# Recognition of a TonB-dependent receptor-like barrel domain by a minibinder

The target was a TonB-dependent receptor-like beta-barrel domain-containing protein from Gammaproteobacteria, and the sequence studied may represent one domain of it. The site comprised its C-terminal strand and nearby loops.

Target sequence: MADDLRATRYVAEDNEGNAVNPNLPRTTVKLFTRYRLPVMPELTVGGGVNWQNRVYKDTVTPYGTFRAEQGSYALVDLFTRYQVTKNFALQGNINNLFDKTYDTNIDGSIVYGEPRNVSITASYQF

Starting minibinder, 87 residues: GKKITFRLTLSTRLSKRQRRLRNKVRKKAKKKGKDPDKPLYFELPDKKGKLRPFLFEFKGKGYFLIINIYKDKNGNIYFFINIALDN

Structure prediction before any mutation:
Amino acid sequence: MADDLRATRYVAEDNEGNAVNPNLPRTTVKLFTRYRLPVMPELTVGGGVNWQNRVYKDTVTPYGTFRAEQGSYALVDLFTRYQVTKNFALQGNINNLFDKTYDTNIDGSIVYGEPRNVSITASYQF
Amino acid sequence: GKKITFRLTLSTRLSKRQRRLRNKVRKKAKKKGKDPDKPLYFELPDKKGKLRPFLFEFKGKGYFLIINIYKDKNGNIYFFINIALDN
């Protein structure tokens, strides 16, 4: 099993409009587009936006109720892919274009999401 | 046919997974009496093909270099190189 997989989660709402599990996003929006250039069909460009709503977790202690929260945020990714030959392709990626710092584990110790990163991928098909 | 993939990734800071790996490597270095700030760490895929990252920290404390080499069950080979700032 690969060690760097991310999972998408579903969130239920109650009839009063409150999140059933407020530490999990109730709403996520994922947009993805790609465009192969007609004048240079070996080249594809694209990107996506992944947005989620605010999450929070209330913790009841002898000293009162404390709230941890992570406001809504958007992650923007871009890519370009160039098919150099039938068997060889190059791809560039920019992930988390705006270097958003976000907590992925509001129900425990802070675990920040992936930072902005850029990659170049070369793939060869034998 | 089979595929070979090379990927170089540059990051502004360690990911959560890379930070956990760095902490494990530092702890292992201390246990062996080695400098925890200059670890060289390599793992190979096990017999079941589970991905294990190679960790190689080149020259000091400003960044991590992580090299993952594995072969999936279809015979495709992957070389993933990750360089991240360590802040």

All structures here were computed rather than measured, so every effect on binding is a prediction.

The binder's first strand and its flanking loops ran antiparallel to the target strand. Binder K2, I4, F6, L8, L10 and T12 formed backbone hydrogen bonds with target F126, Y124, A122, I120, V118 and R116, respectively. Binder R7 and T9 lay against the strand, while R13 and K16 reached the target's loops. Each variant was made from and compared with the baseline, the best design up to that point.

## 1. T5Q

T5Q left predicted binding about the same. On the binder's first strand, threonine had only grazed target T121, A122 and S123. The longer glutamine rested against T121 and hydrogen-bonded to S123, but these contacts brought no clear advantage, and the swap was not kept.

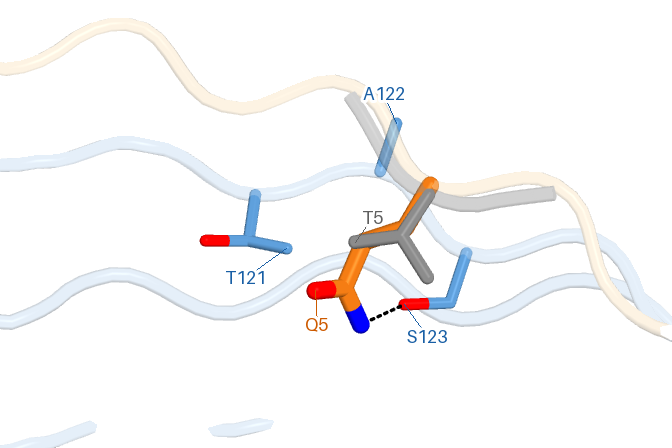
T5Q beside target T121, A122 and S123, with the old side chain gray, the new one orange and target residues blue. Here and below, any dashes link polar atoms that lie close in one sampled model; a bond that most other predictions lack is treated as absent in the text.

## 2. S11E+K16S

With S11E+K16S, the modelled interaction hardly changed. Binder S11 had skimmed target P115, R116 and N117; glutamate packed against N117 but brought its negative charge near E114. In the binder's first helix, S16 retained lysine's contact with target V111 and added packing against Y112 and a hydrogen bond to its backbone. Repulsion may have offset a gain, and neither swap was retained.

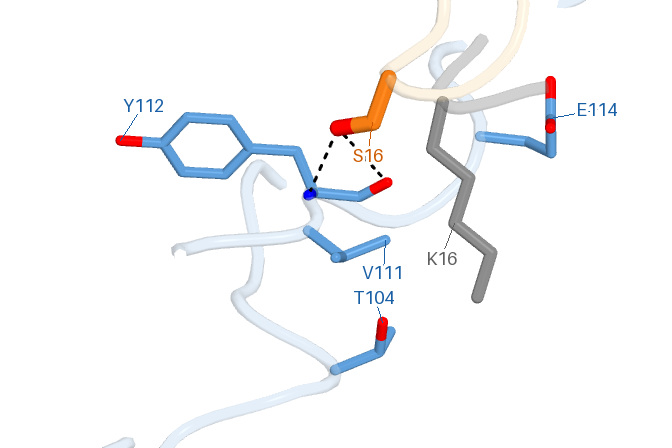
K16S with target T104, V111, Y112 and E114.

## 3. R17Q

R17Q was expected to make little difference. Neither arginine nor glutamine at this position in the binder's first helix engaged the target consistently, and the baseline stood.

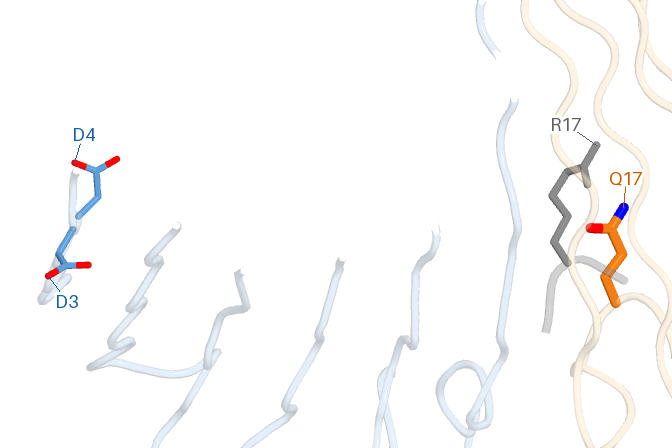
R17Q with target D3 and D4.

## 4. N23D+Y78I

N23D+Y78I weakened the modelled interaction and was dropped. These positions, in the binder's first helix and fifth strand, had no lasting target contact before or after. Elsewhere, binder T9 exchanged packing against target S119 for a hydrogen bond to it. The contacts did not readily explain the loss.

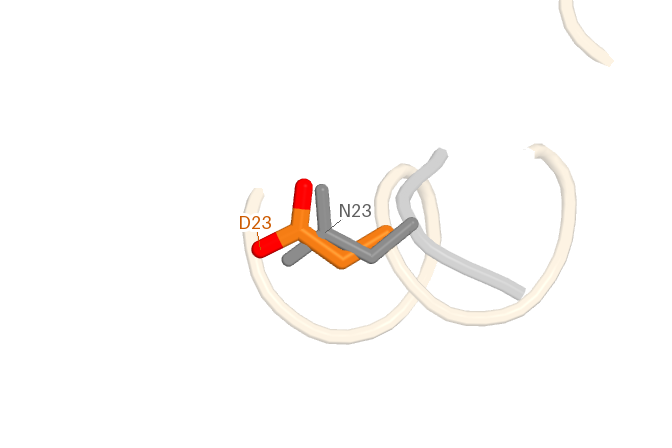
N23D, with the old binder superimposed on the new pose and no target residue near enough to draw.

## 5. F6I

After F6I, predicted binding was much as before, so the baseline remained. Both residues paired with target A122 through the backbone, a bond that does not require an aromatic side chain.

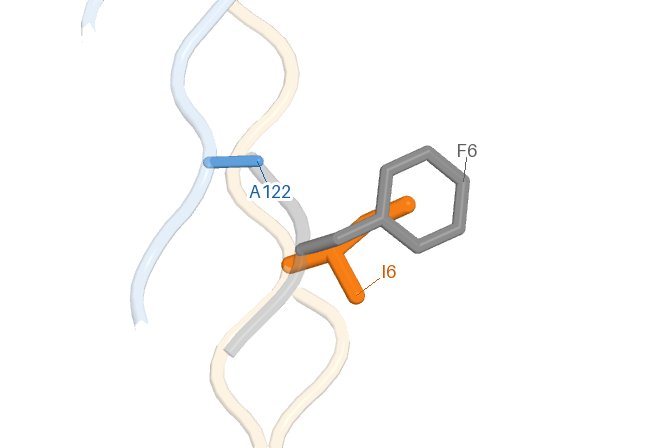
F6I opposite target A122.

## 6. K2H+R7F

K2H+R7F was expected to hurt greatly and was discarded. Binder K2 had bonded through its backbone to target Q125 and F126 and leaned on F126, while binder R7 had lain across target S119 and T121, hydrogen-bonding to the latter. The variant could not be placed reliably on the target. Phenylalanine cannot replace arginine's side-chain hydrogen bond, a plausible cost, although K2H may also have contributed.

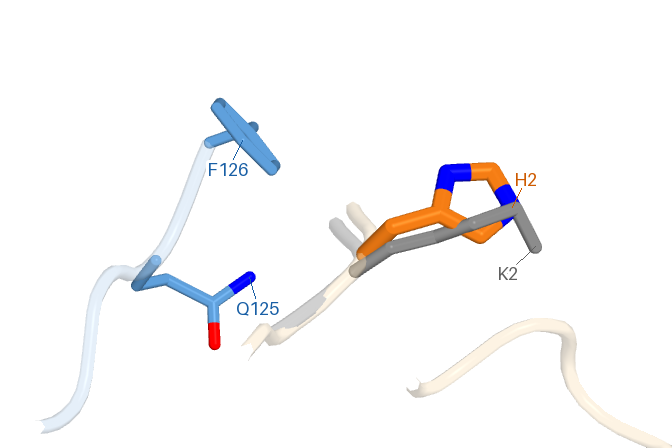
K2H near target Q125 and F126.

## 7. R13W+R52K

The modelled interaction held steady with R13W+R52K, which was not adopted. In the loop after the binder's first strand, R13 had formed a salt bridge with target D99, a hydrogen bond to T101 and packing with P115. Tryptophan still lay against P115 and hydrogen-bonded to D99, while binder T12 gained a bond to the backbone of target R116. These contacts may have compensated for those lost. Position 52, on the binder's third strand, stayed outside the interface.

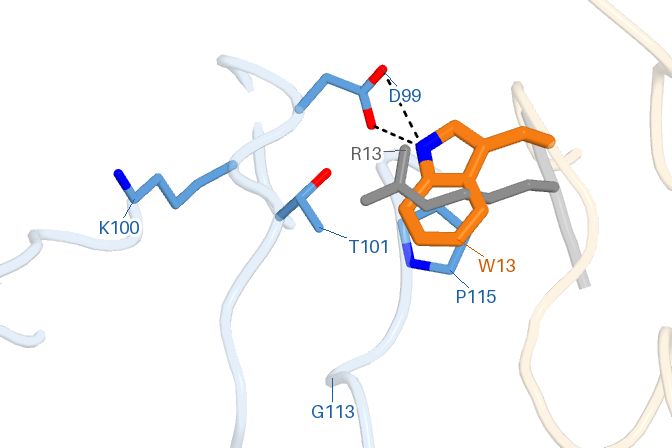
R13W among target D99, K100, T101, G113 and P115.

## 8. L51F

L51F had no appreciable effect on predicted binding and was set aside. On the binder's third strand, neither leucine nor the larger ring found a steady partner in the target.

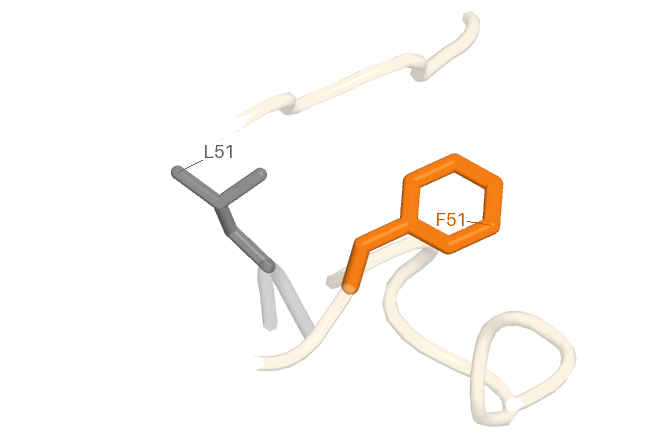
L51F, with the old binder overlaid on the new pose and no target residue within drawing range.

## 9. G1P+R7P

The modelled interaction got weaker with G1P+R7P, and the baseline was retained. Binder G1 had made a backbone hydrogen bond to target Q125, and binder R7 had engaged target S119 and T121; the variant's position on the target was uncertain. Proline lacks a backbone NH and fits poorly within strands, so R7P may have disturbed the pairing, but its effect could not be separated from that of G1P.

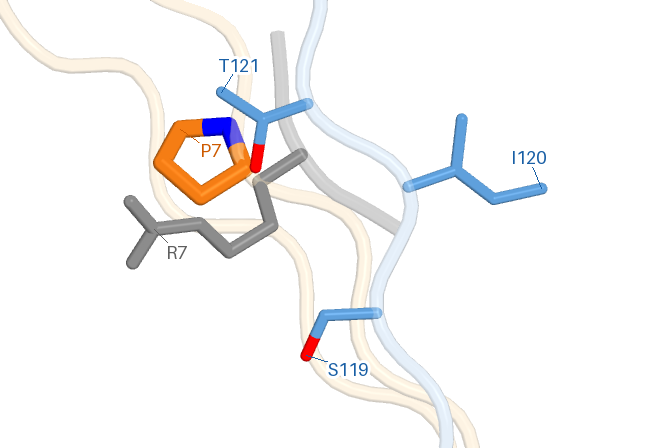
R7P with target S119, I120 and T121.

## 10. S11E+R13F

S11E+R13F made the modelled interaction far weaker and was rejected. No dependable arrangement of the complex emerged. Unlike arginine or tryptophan, phenylalanine at binder position 13 had no side-chain donor for target D99, and binder E11 may again have faced target E114. Since S11E had been tolerated alongside K16S, suspicion fell on R13F or on the combination.

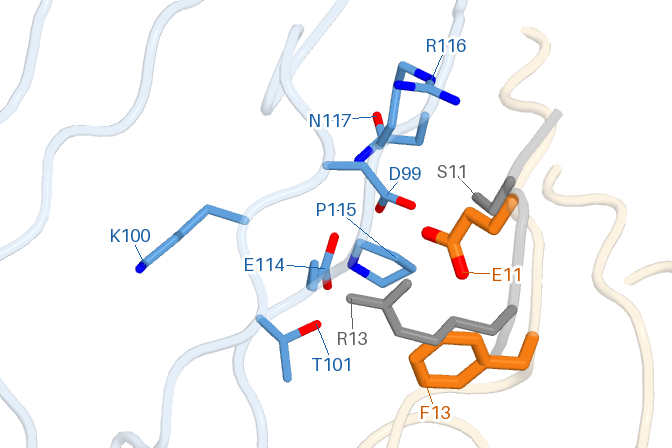
S11E and R13F with target D99 to T101 and E114 to N117.

## 11. S11F

S11F was expected to help, and the variant became the baseline. Where the small serine on the binder's first strand had merely brushed the target, phenylalanine packed against target E114, P115 and N117. Its broad, uncharged ring probably covered the proline and neighbouring side chains without the repulsion that glutamate risked.

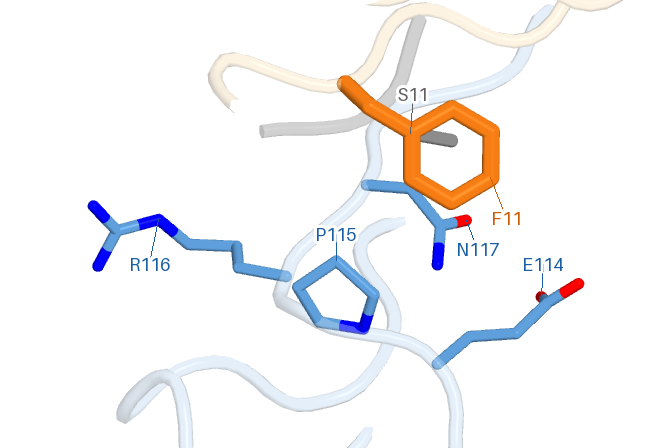
S11F with target E114, P115, R116 and N117.

## 12. K2N+L8Y

K2N+L8Y weakened the modelled interaction relative to the new baseline and was not kept. Binder N2 preserved lysine's contacts with target Q125 and F126, and binder Y8 preserved leucine's backbone pairing with target I120. The unchanged contacts revealed neither the cause nor the swap responsible.

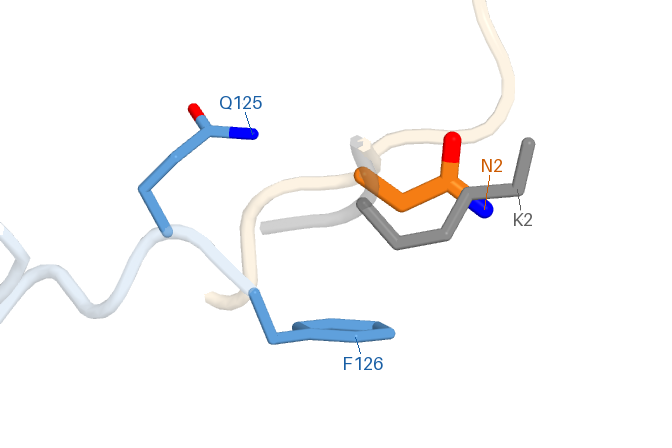
K2N beside target Q125 and F126.

## 13. R7V+R13Y

With R7V+R13Y, the modelled interaction became much weaker, and the baseline stood. Binder R7 had engaged target S119 and T121, and binder R13 had held target D99 and P115, but the variant gave no trustworthy placement. Valine cannot reproduce arginine's hydrogen bond, and tyrosine cannot supply its salt bridge; either loss, or both, may have mattered.

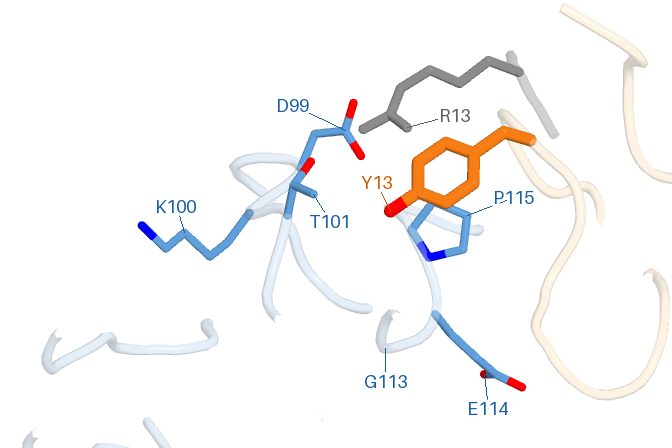
R13Y with target D99 to T101 and G113 to P115.

## 14. R13Q

R13Q alone was expected to hurt, so arginine stayed. Glutamine replaced the salt bridge to target D99 with a hydrogen bond and lost the packing against P115. Tryptophan, tolerated in a paired swap on the earlier baseline, had engaged both. This suggested that the position benefited from a polar bond and packing together.

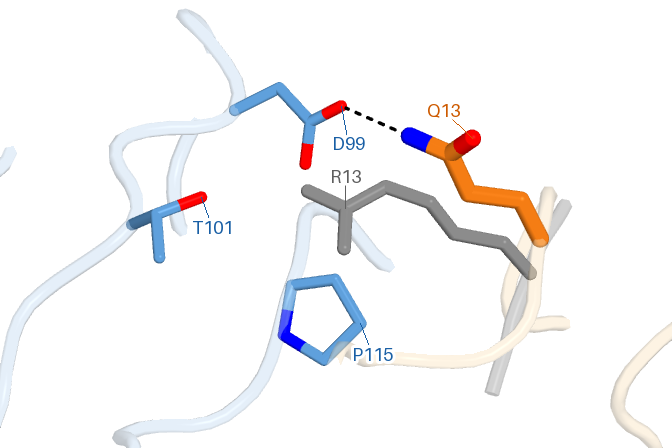
R13Q near target D99, T101 and P115.

## 15. R17V

Predicted binding scarcely moved with R17V. Valine on the binder's helix just grazed target V111, where arginine had made no persistent contact. So light a touch apparently added little, and the swap was not carried forward.

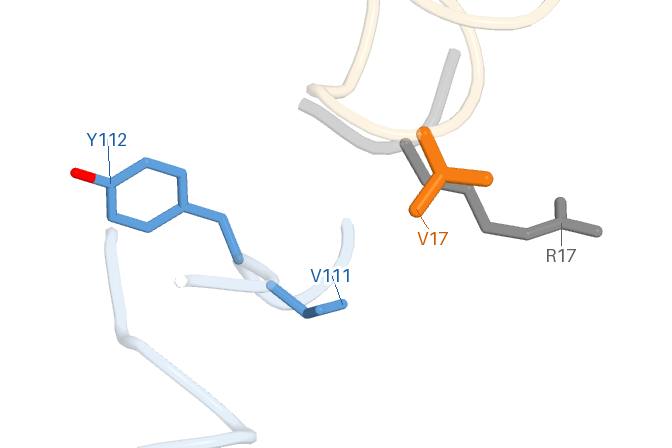
R17V with target V111 and Y112.

## 16. K16S+R52F

The modelled interaction got stronger with K16S+R52F, and both swaps joined S11F in the baseline. Binder K16 had been resting against target Y112; serine instead packed against V111 and hydrogen-bonded to the Y112 backbone, a role suited to its short hydroxyl side chain. Binder position 52 made no steady target contact with either residue. The contacts pointed toward K16S, but that swap was never tested alone and had brought no gain alongside S11E.

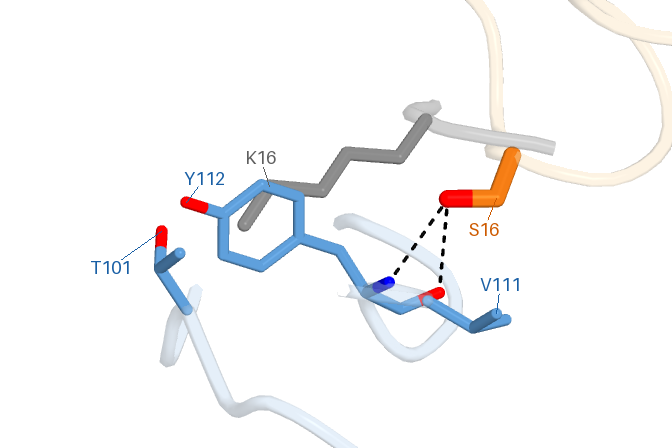
K16S with target T101, V111 and Y112.

## 17. I4F

I4F was expected neither to help nor to hurt, and was not adopted. On the binder's first strand, both hydrophobic residues paired with the backbone of target Y124 and lay against F126, so the ring appeared to offer nothing extra.

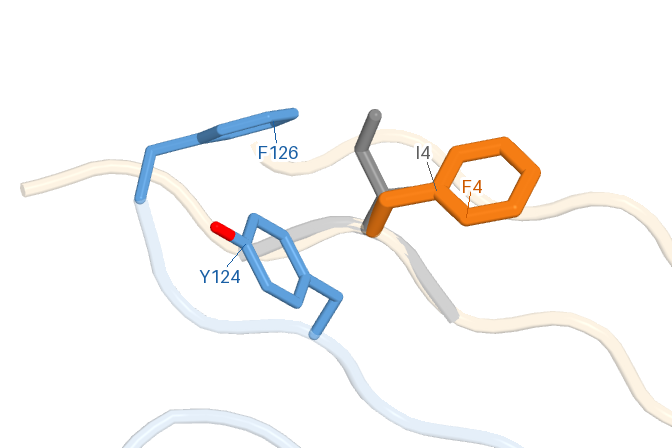
I4F beside target Y124 and F126.

## The resulting design

The best design was variant 16, carrying S11F+K16S+R52F. Its modelled interaction was far stronger than that of the starting binder, and its interface was predicted with confidence.

Final sequence: GKKITFRLTLFTRLSSRQRRLRNKVRKKAKKKGKDPDKPLYFELPDKKGKLFPFLFEFKGKGYFLIINIYKDKNGNIYFFINIALDN

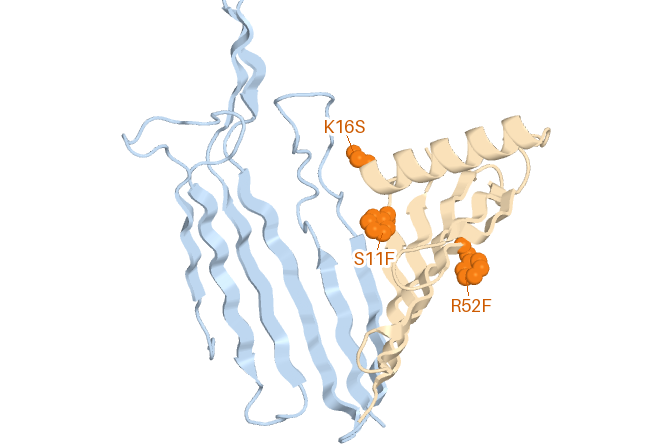
The final complex, with the target pale blue, the binder pale orange and side chains that differ from the start as orange spheres.

## What the target wanted from a binder

The predictions favored a strand paired along target V118 to F126 through the backbones of binder positions 2, 4, 6, 8 and 10. Positions 4 and 6 accepted either isoleucine or phenylalanine. Binder T9 lay against target N117 and S119, and arginine at position 7 supplied packing and a hydrogen bond at target T121. Every variant replacing that arginine fared worse, though each carried a second swap.

Near the target's loops, the models favored an aromatic ring at binder position 11 against E114, P115 and N117, and a side chain at 13, such as arginine, able both to bond with D99 and to pack against P115. A small hydrogen-bonding serine at 16 suited the backbone of target Y112, with a predicted benefit seen only together with R52F in the design carrying F11.

The predictions argued against glutamine at binder position 13 and, less directly, against phenylalanine or tyrosine there, proline within the pairing strand, and negative charge beside target E114. They also disfavored N23D+Y78I and K2N+L8Y, showing that swaps could weaken predicted binding even when they lay away from the interface or preserved its contacts.